# Designing a helical minibinder for NADH dehydrogenase subunit E

A binder for this site faces a problem of mixed chemistry. The target, NADH dehydrogenase subunit E, presents helices with exposed aliphatic and aromatic side chains, bordered by acidic and basic residues. Covering nonpolar surface is favorable, but any polar group buried along the way needs a partner to replace the water it loses.

Target sequence: MKKFALGTVMALATVLSAGHASAQTALKDVAHVRDGIIAVGMAYEISEQCDSIRARLFRGYSYLQSLRSHASGLGFSDDEIDAYINDDAEKDRLEGIARAQLVALGAVADDSESYCAVGRAQIAANTRVGWLLR

Starting binder, 75 residues: VNPLEFFLIVYIMMKYFDDIDRIIRFVLRLRRRRFFDDDDDDSDDDDDDDSIEDIIDEVLEDYLDRARRRRIRRQ

All structures and outcomes here are computed rather than measured, with effects on binding predicted by evaluating modelled interfaces. Each mutant is built on and compared with the best binder so far, called the template, which changes only where stated. Mutations always refer to the binder.

## 1. F17R, I24L, D57E and E61P

Our model suggests that these mutations greatly hinder recognition of the target. No reliable pose emerges. In the template, binder F17 and I24 cover target Y61, while binder D57 and E61 pair with target R134 and R54. A charge on a nonpolar patch, a lengthened acid and a proline in helix 3 are all plausible culprits.

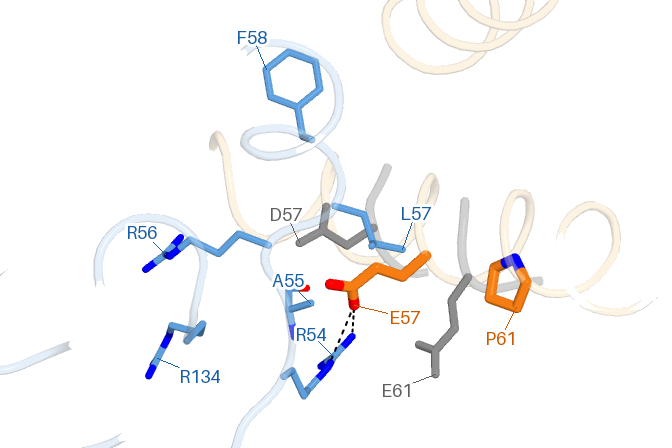
D57E and E61P near target R54, L57 and R134, with old side chains gray, new ones orange and target residues blue. The close-ups each come from a single predicted structure, whose polar contacts are dashed; the text follows the consensus of the predictions, so the two can differ.

## 2. F6A and K15R

This variant should, by prediction, bind much more tightly, and it becomes the template. In helix 1, the F6 ring touches target G41, E45, E95, A98 and R99; alanine touches just Y44 and E45. Binder K15 only grazes target N86, whereas arginine hydrogen-bonds to N86 and the I85 backbone and pairs with D88. Binder L4 also gains a backbone hydrogen bond to target E95. Less bulk may let the helix settle, though either mutation could supply the gain.

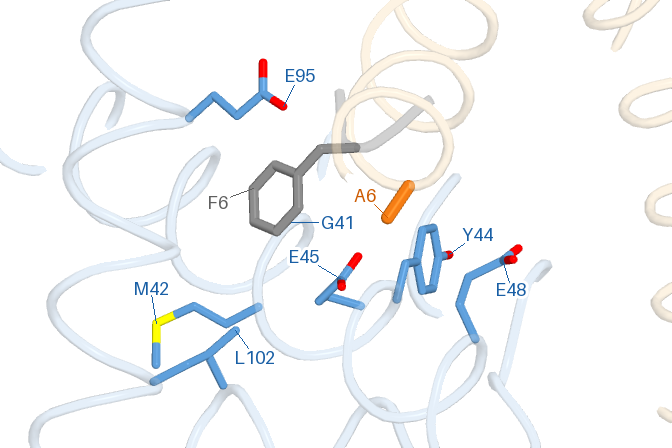
F6A beside target G41, Y44, E45 and E95.

## 3. F17I and L60V

Should these mutations be adopted, the target is expected to be held far more weakly. At position 17 in helix 2, isoleucine packs against target Y61, L64 and Q65 but loses the backbone hydrogen bond to Y61, and the pose shifts. Binder V60 still touches target L57. Both new residues are β-branched, which may suit these helices poorly.

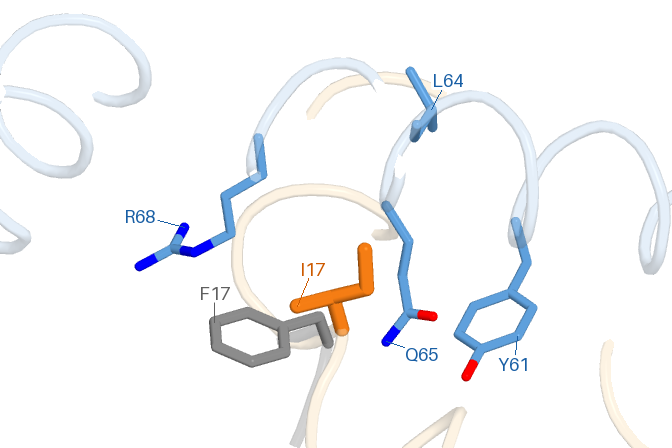
F17I among target Y61, L64, Q65 and R68.

## 4. F17M and D54I

The model suggests that this pair enhances recognition, so it enters the template. Binder F17 rests on target Q65 and R68; methionine lies against Y61, L64 and Q65 and, unlike isoleucine, keeps the backbone hydrogen bond. A flexible, unbranched nonpolar chain seems to fit here. D54I gives up a salt bridge to target R134, so that bridge appears dispensable.

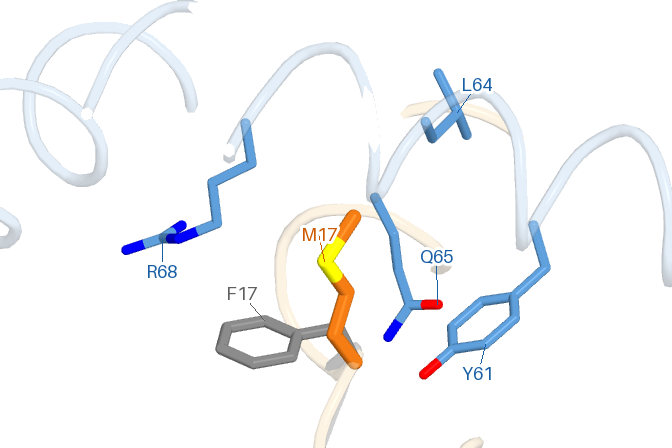
F17M among target Y61, L64, Q65 and R68.

## 5. A6G and D57P

This variant is predicted to bind much less tightly than the template. It has no dependable pose. Binder D57, in helix 3, normally hydrogen-bonds to the backbone of target L57 and F58 and pairs with R134. Proline can do neither, and both proline and glycine tend to destabilize helices.

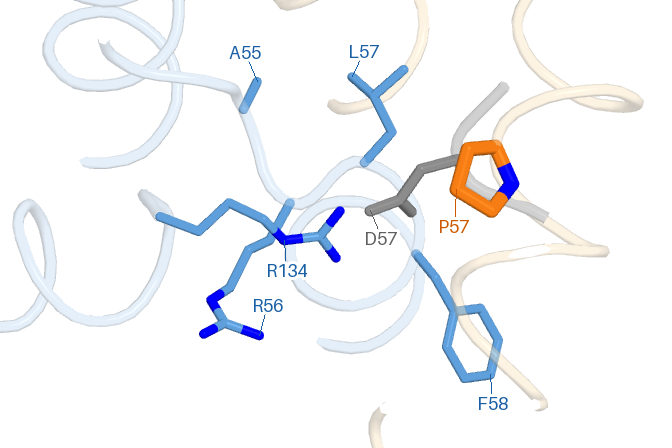
D57P laid onto the template's pose, near target L57, F58 and R134.

## 6. V1E and I20V

With these mutations, the target is expected to be held about equally tightly, and the template stays. Binder position 1 has no steady contact before or after. Valine at 20 still packs against target Y61, so the lost carbon seems to matter little.

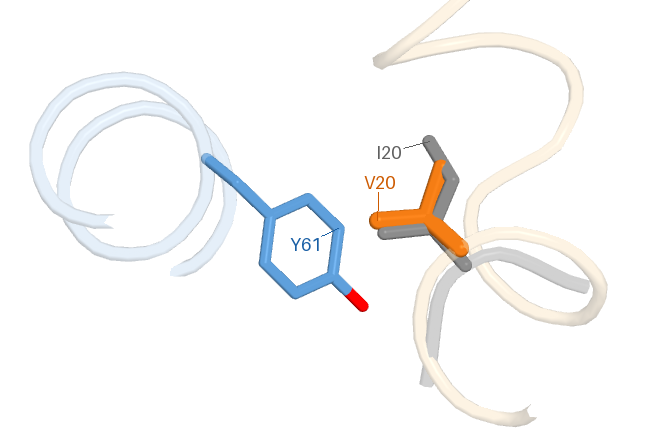
I20V against target Y61.

## 7. P3K and E53L

Our model suggests that P3K with E53L strongly impairs recognition. Binder position 3 only brushes target E95 and R99 either way. In helix 3, leucine preserves the packing of E53 on target F58 but forfeits salt bridges to R56 and R59, the likelier cost. Binder M13 also loses target L57.

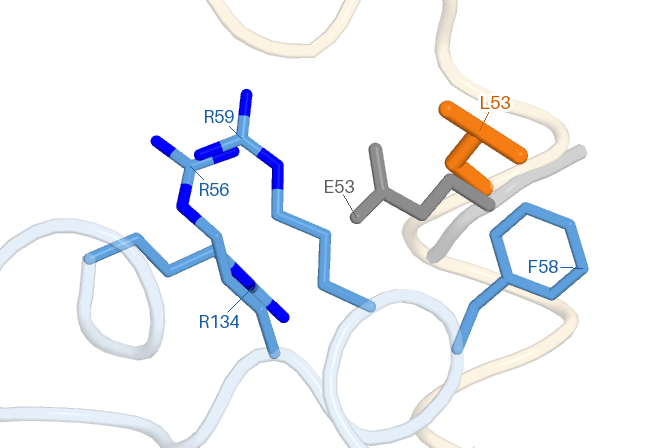
E53L near target R56, F58 and R59.

## 8. A6Q and M14I

The modelled variant should bind far less tightly than the template. Glutamine at 6 keeps target E45 but loses Y44. Isoleucine at 14 keeps target L64 and I85 but loses I37, and binder M13 leaves target L57. A larger residue at 6 or β-branching at 14 may disturb the seating of helix 1.

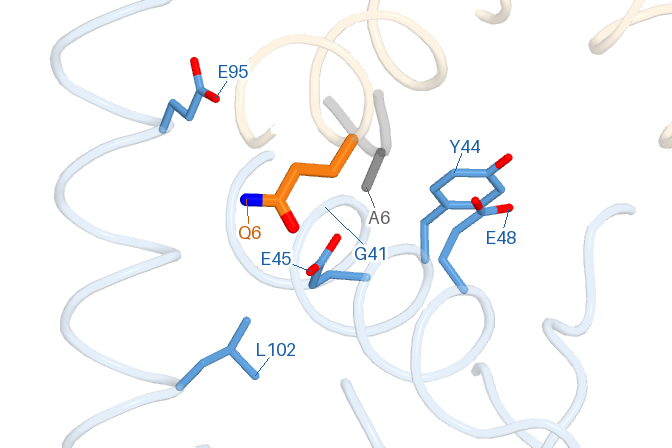
A6Q near target G41, Y44 and E45.

## 9. D57N and L60F

If these mutations are adopted, the predicted hold on the target becomes much weaker. The model cannot place the binder with confidence. Asparagine resembles aspartate in shape but lacks the charge that pairs with target R134, and phenylalanine may crowd target L57, where the leucine packs.

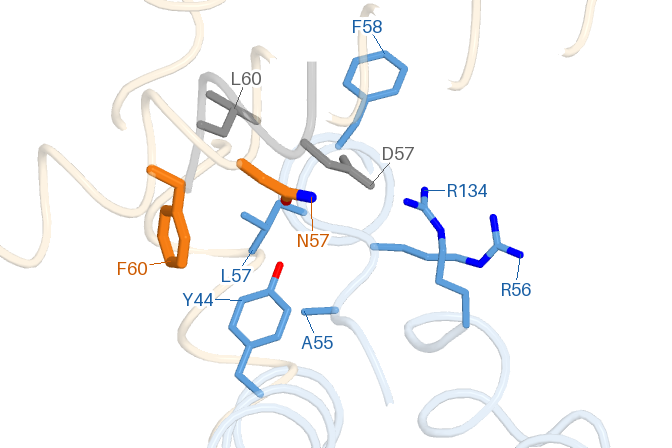
D57N and L60F laid onto the template's pose, near target L57, F58 and R134.

## 10. F7R and M17Q

The model suggests that this pair greatly hinders recognition. Binder F7 covers target G41, L94, E95 and A98; arginine retains only E95 and brings its charge close to R99. The neighboring binder L4 and A6 lose contacts too. Glutamine at 17 gains a hydrogen bond to target Q65 but leaves L64. New polar contacts apparently cannot repay the lost nonpolar packing.

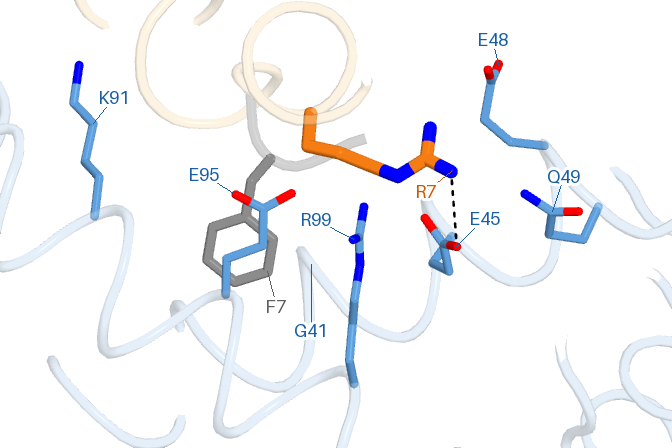
F7R near target G41, E95 and R99.

## 11. F7S, V10L, I20T and R68H

This variant is expected to bind much less tightly. No trustworthy pose is found. Serine removes the ring at binder position 7, leucine enlarges a residue fitted against target V40, Y44 and L64, and threonine puts a hydroxyl by target Y61. Histidine is a poor substitute in the salt bridge to target E48. The effects cannot be separated.

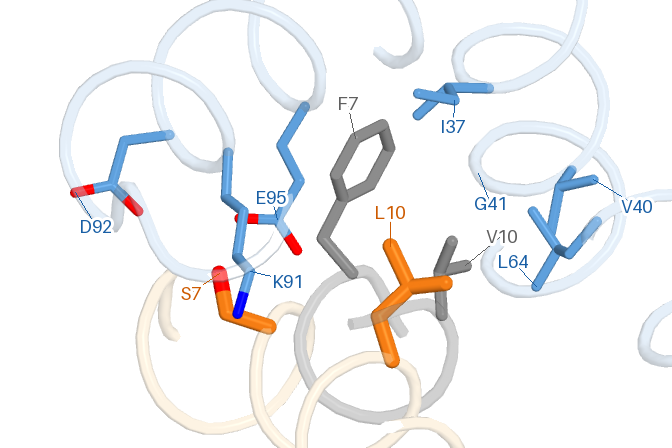
F7S and V10L near target I37, V40, G41 and L64.

## 12. P3F, L4P, A6G and Y11A

Should these four be adopted, the model predicts a weaker hold. Proline at 4, lacking an amide hydrogen, loses the backbone bond to target E95. Alanine at 11 gives up the tyrosine's packing on target I37, I85 and K91, while F3 finds no steady partner. Binder E5 and G6 gain backbone hydrogen bonds to target E45, apparently too little compensation.

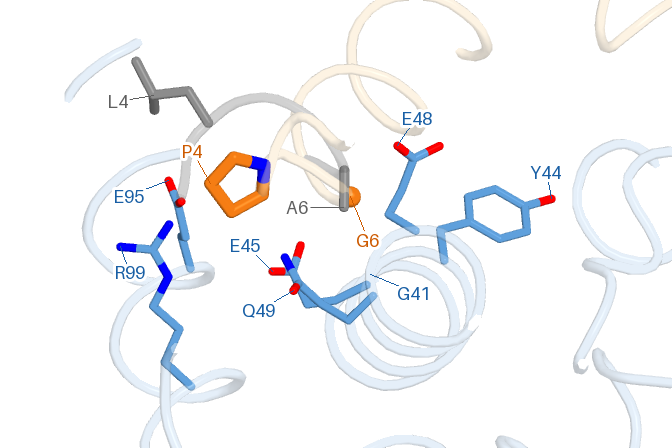
A6G and L4P near target Y44, E45 and E95.

## 13. L4N, M14A, E53N and I54D

Our model suggests that this set sharply reduces recognition. Binder N4 barely reaches target E95, A14 loses target I37 and L64, and N53 loses both salt bridges. Restoring aspartate at 54 recovers the bridge to target R134 without rescuing the mutant.

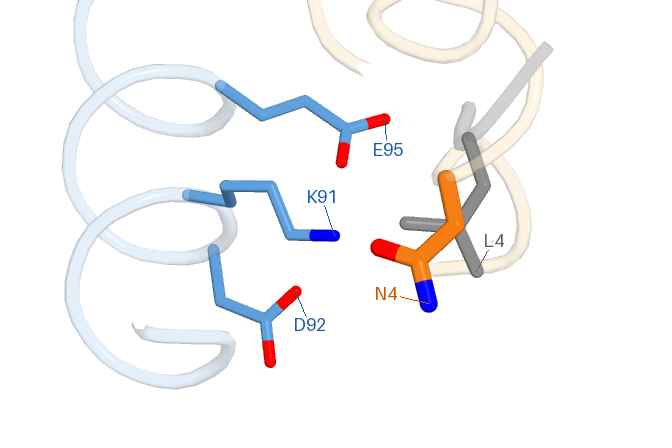
L4N near target K91, D92 and E95.

## 14. P3A, F7A, I54T and R68K

This variant should bind far less tightly, according to the model. Alanine at 7 abandons the phenylalanine's site and touches only target K91, while position 3 remains marginal. Binder T54 hydrogen-bonds to target R134, and K68 trades the bridge to target E48 for a hydrogen bond to Y44. The missing ring is the leading suspect, as in mutants 10 and 11.

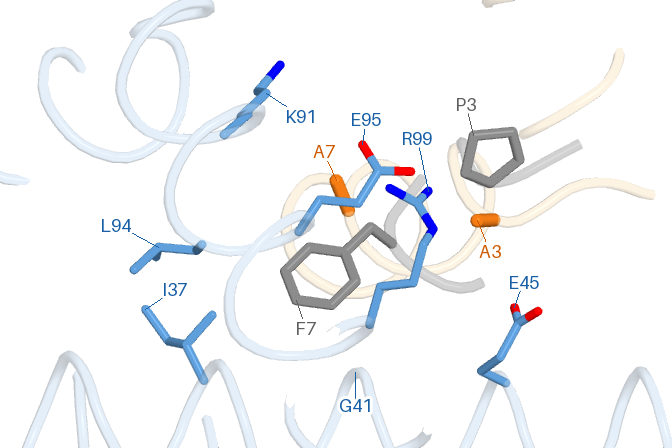
F7A and P3A near target G41, K91, L94 and E95.

## 15. I20E and I24V

With this pair, the target is predicted to be held much more weakly. The pose becomes uncertain. In the template both isoleucines cover target Y61, and binder I24 also reaches target F58. Since valine is tolerated at 20, the trouble may be charge against an aromatic ring, or shorter reach at 24.

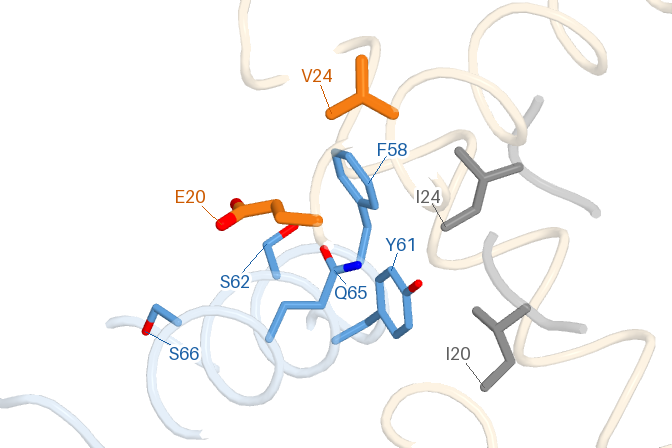
I24V and I20E laid onto the template's pose, near target F58 and Y61.

## 16. Y11M and D21N

The model suggests that these mutations hinder recognition. Methionine at 11 keeps target K91 but loses I37 and I85. Asparagine at 21 turns a glancing contact with target Y61 into packing and a hydrogen bond, while binder E53 loses its bridge to target R59. These mixed changes do not identify a cause.

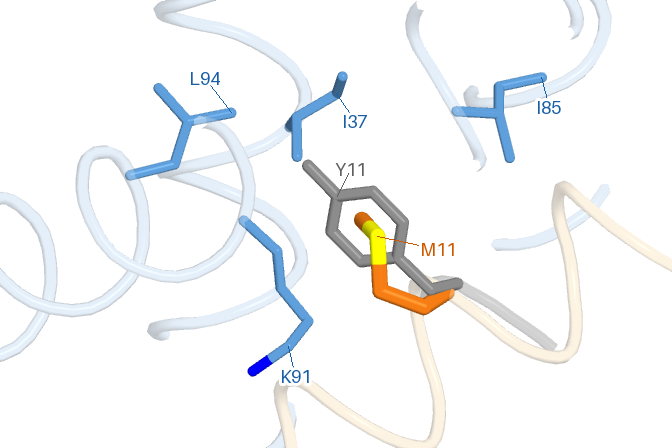
Y11M near target I37, I85 and K91.

## 17. D57F and E61L

The predicted binding of this variant is far weaker than the template's. It yields no convincing pose. Binder E61 by now only packs on target L57, which leucine could plausibly do. Phenylalanine at 57, however, cannot accept hydrogen bonds from the target backbone as the carboxylate does.

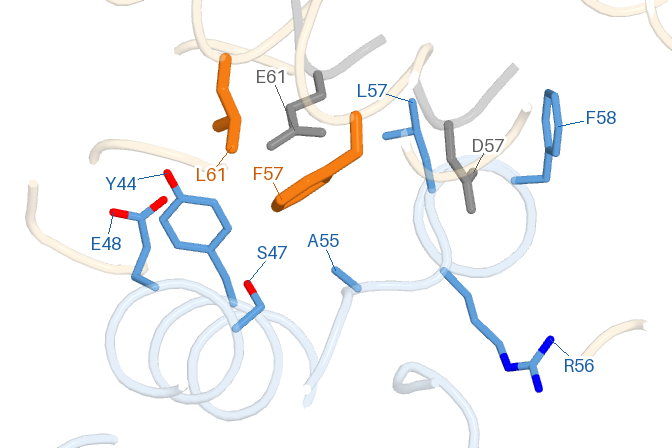
D57F and E61L near target R56, L57 and F58.

## 18. D57W and L60F

Should this pair be adopted, the target is expected to be held far more weakly. Again the binder cannot be placed reliably. Two large rings replace the acid and leucine that meet target L57. Every replacement of binder D57 has cost the pose, suggesting a need for both its length and charge, although none is tested alone.

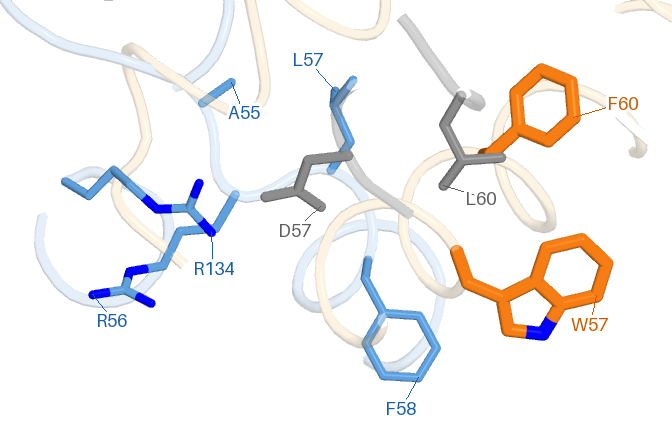
D57W and L60F laid onto the template's pose, near target L57, F58 and R134.

## 19. E5G, Y11M, M14L and E61A

Our model suggests that these mutations enhance recognition, and they enter the template. Glycine removes an acid lying near target E48, plausibly relieving repulsion. Binder L14 keeps target L64 and I85, M11 touches only target K91, and A61 scarcely meets target L57. Binder D21 gains hydrogen bonds to target Y61 and Q65. Y11M also appears in the poorer mutant 16, so its value remains unclear.

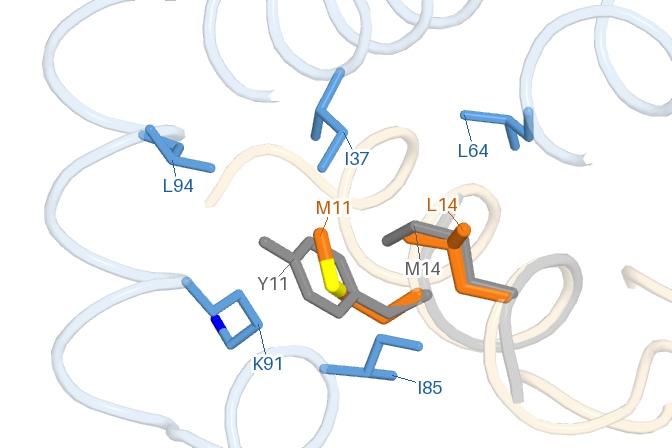
M14L and Y11M near target I37, L64, I85 and K91.

## What the target asks of a binder

The best design overall is mutant 19, which carries forward mutants 2 and 4. It has a confidently modelled interface and is predicted to bind much better than the starting binder.

Final sequence: VNPLGAFLIVMIMLRYMDDIDRIIRFVLRLRRRRFFDDDDDDSDDDDDDDSIEIIIDEVLADYLDRARRRRIRRQ

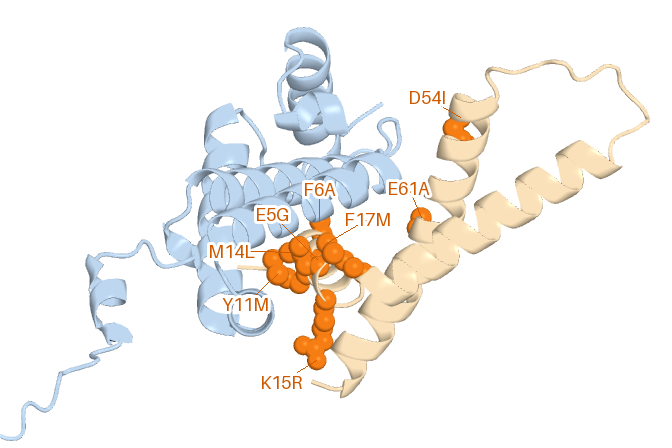
The final complex, with the target pale blue, the binder pale orange and side chains that differ from the start as orange spheres.

Because mutations come in groups, the preferences at individual positions are inferences. On binder helix 1, the predictions favor alanine at 6, phenylalanine at 7 against target G41, L94 and A98, and nonpolar residues at 10, 13 and 14 around target L64. Leucine at 4 meets target E95, and arginine at 15 reaches target N86. On helix 2, they favor methionine at 17 and aliphatic residues at 20 and 24 over target Y61 and F58.

On helix 3, the predictions favor aspartate at 57 for the target's exposed backbone and R134, glutamate at 53 for target R56, leucine at 60 on target L57, and arginine at 68 for target E48. The acids at 54 and 61 appear expendable. The predictions disfavor replacing binder D57 or F7, adding bulk at 6 or 60, β-branching at 14 or 17, and placing charge on the nonpolar patches.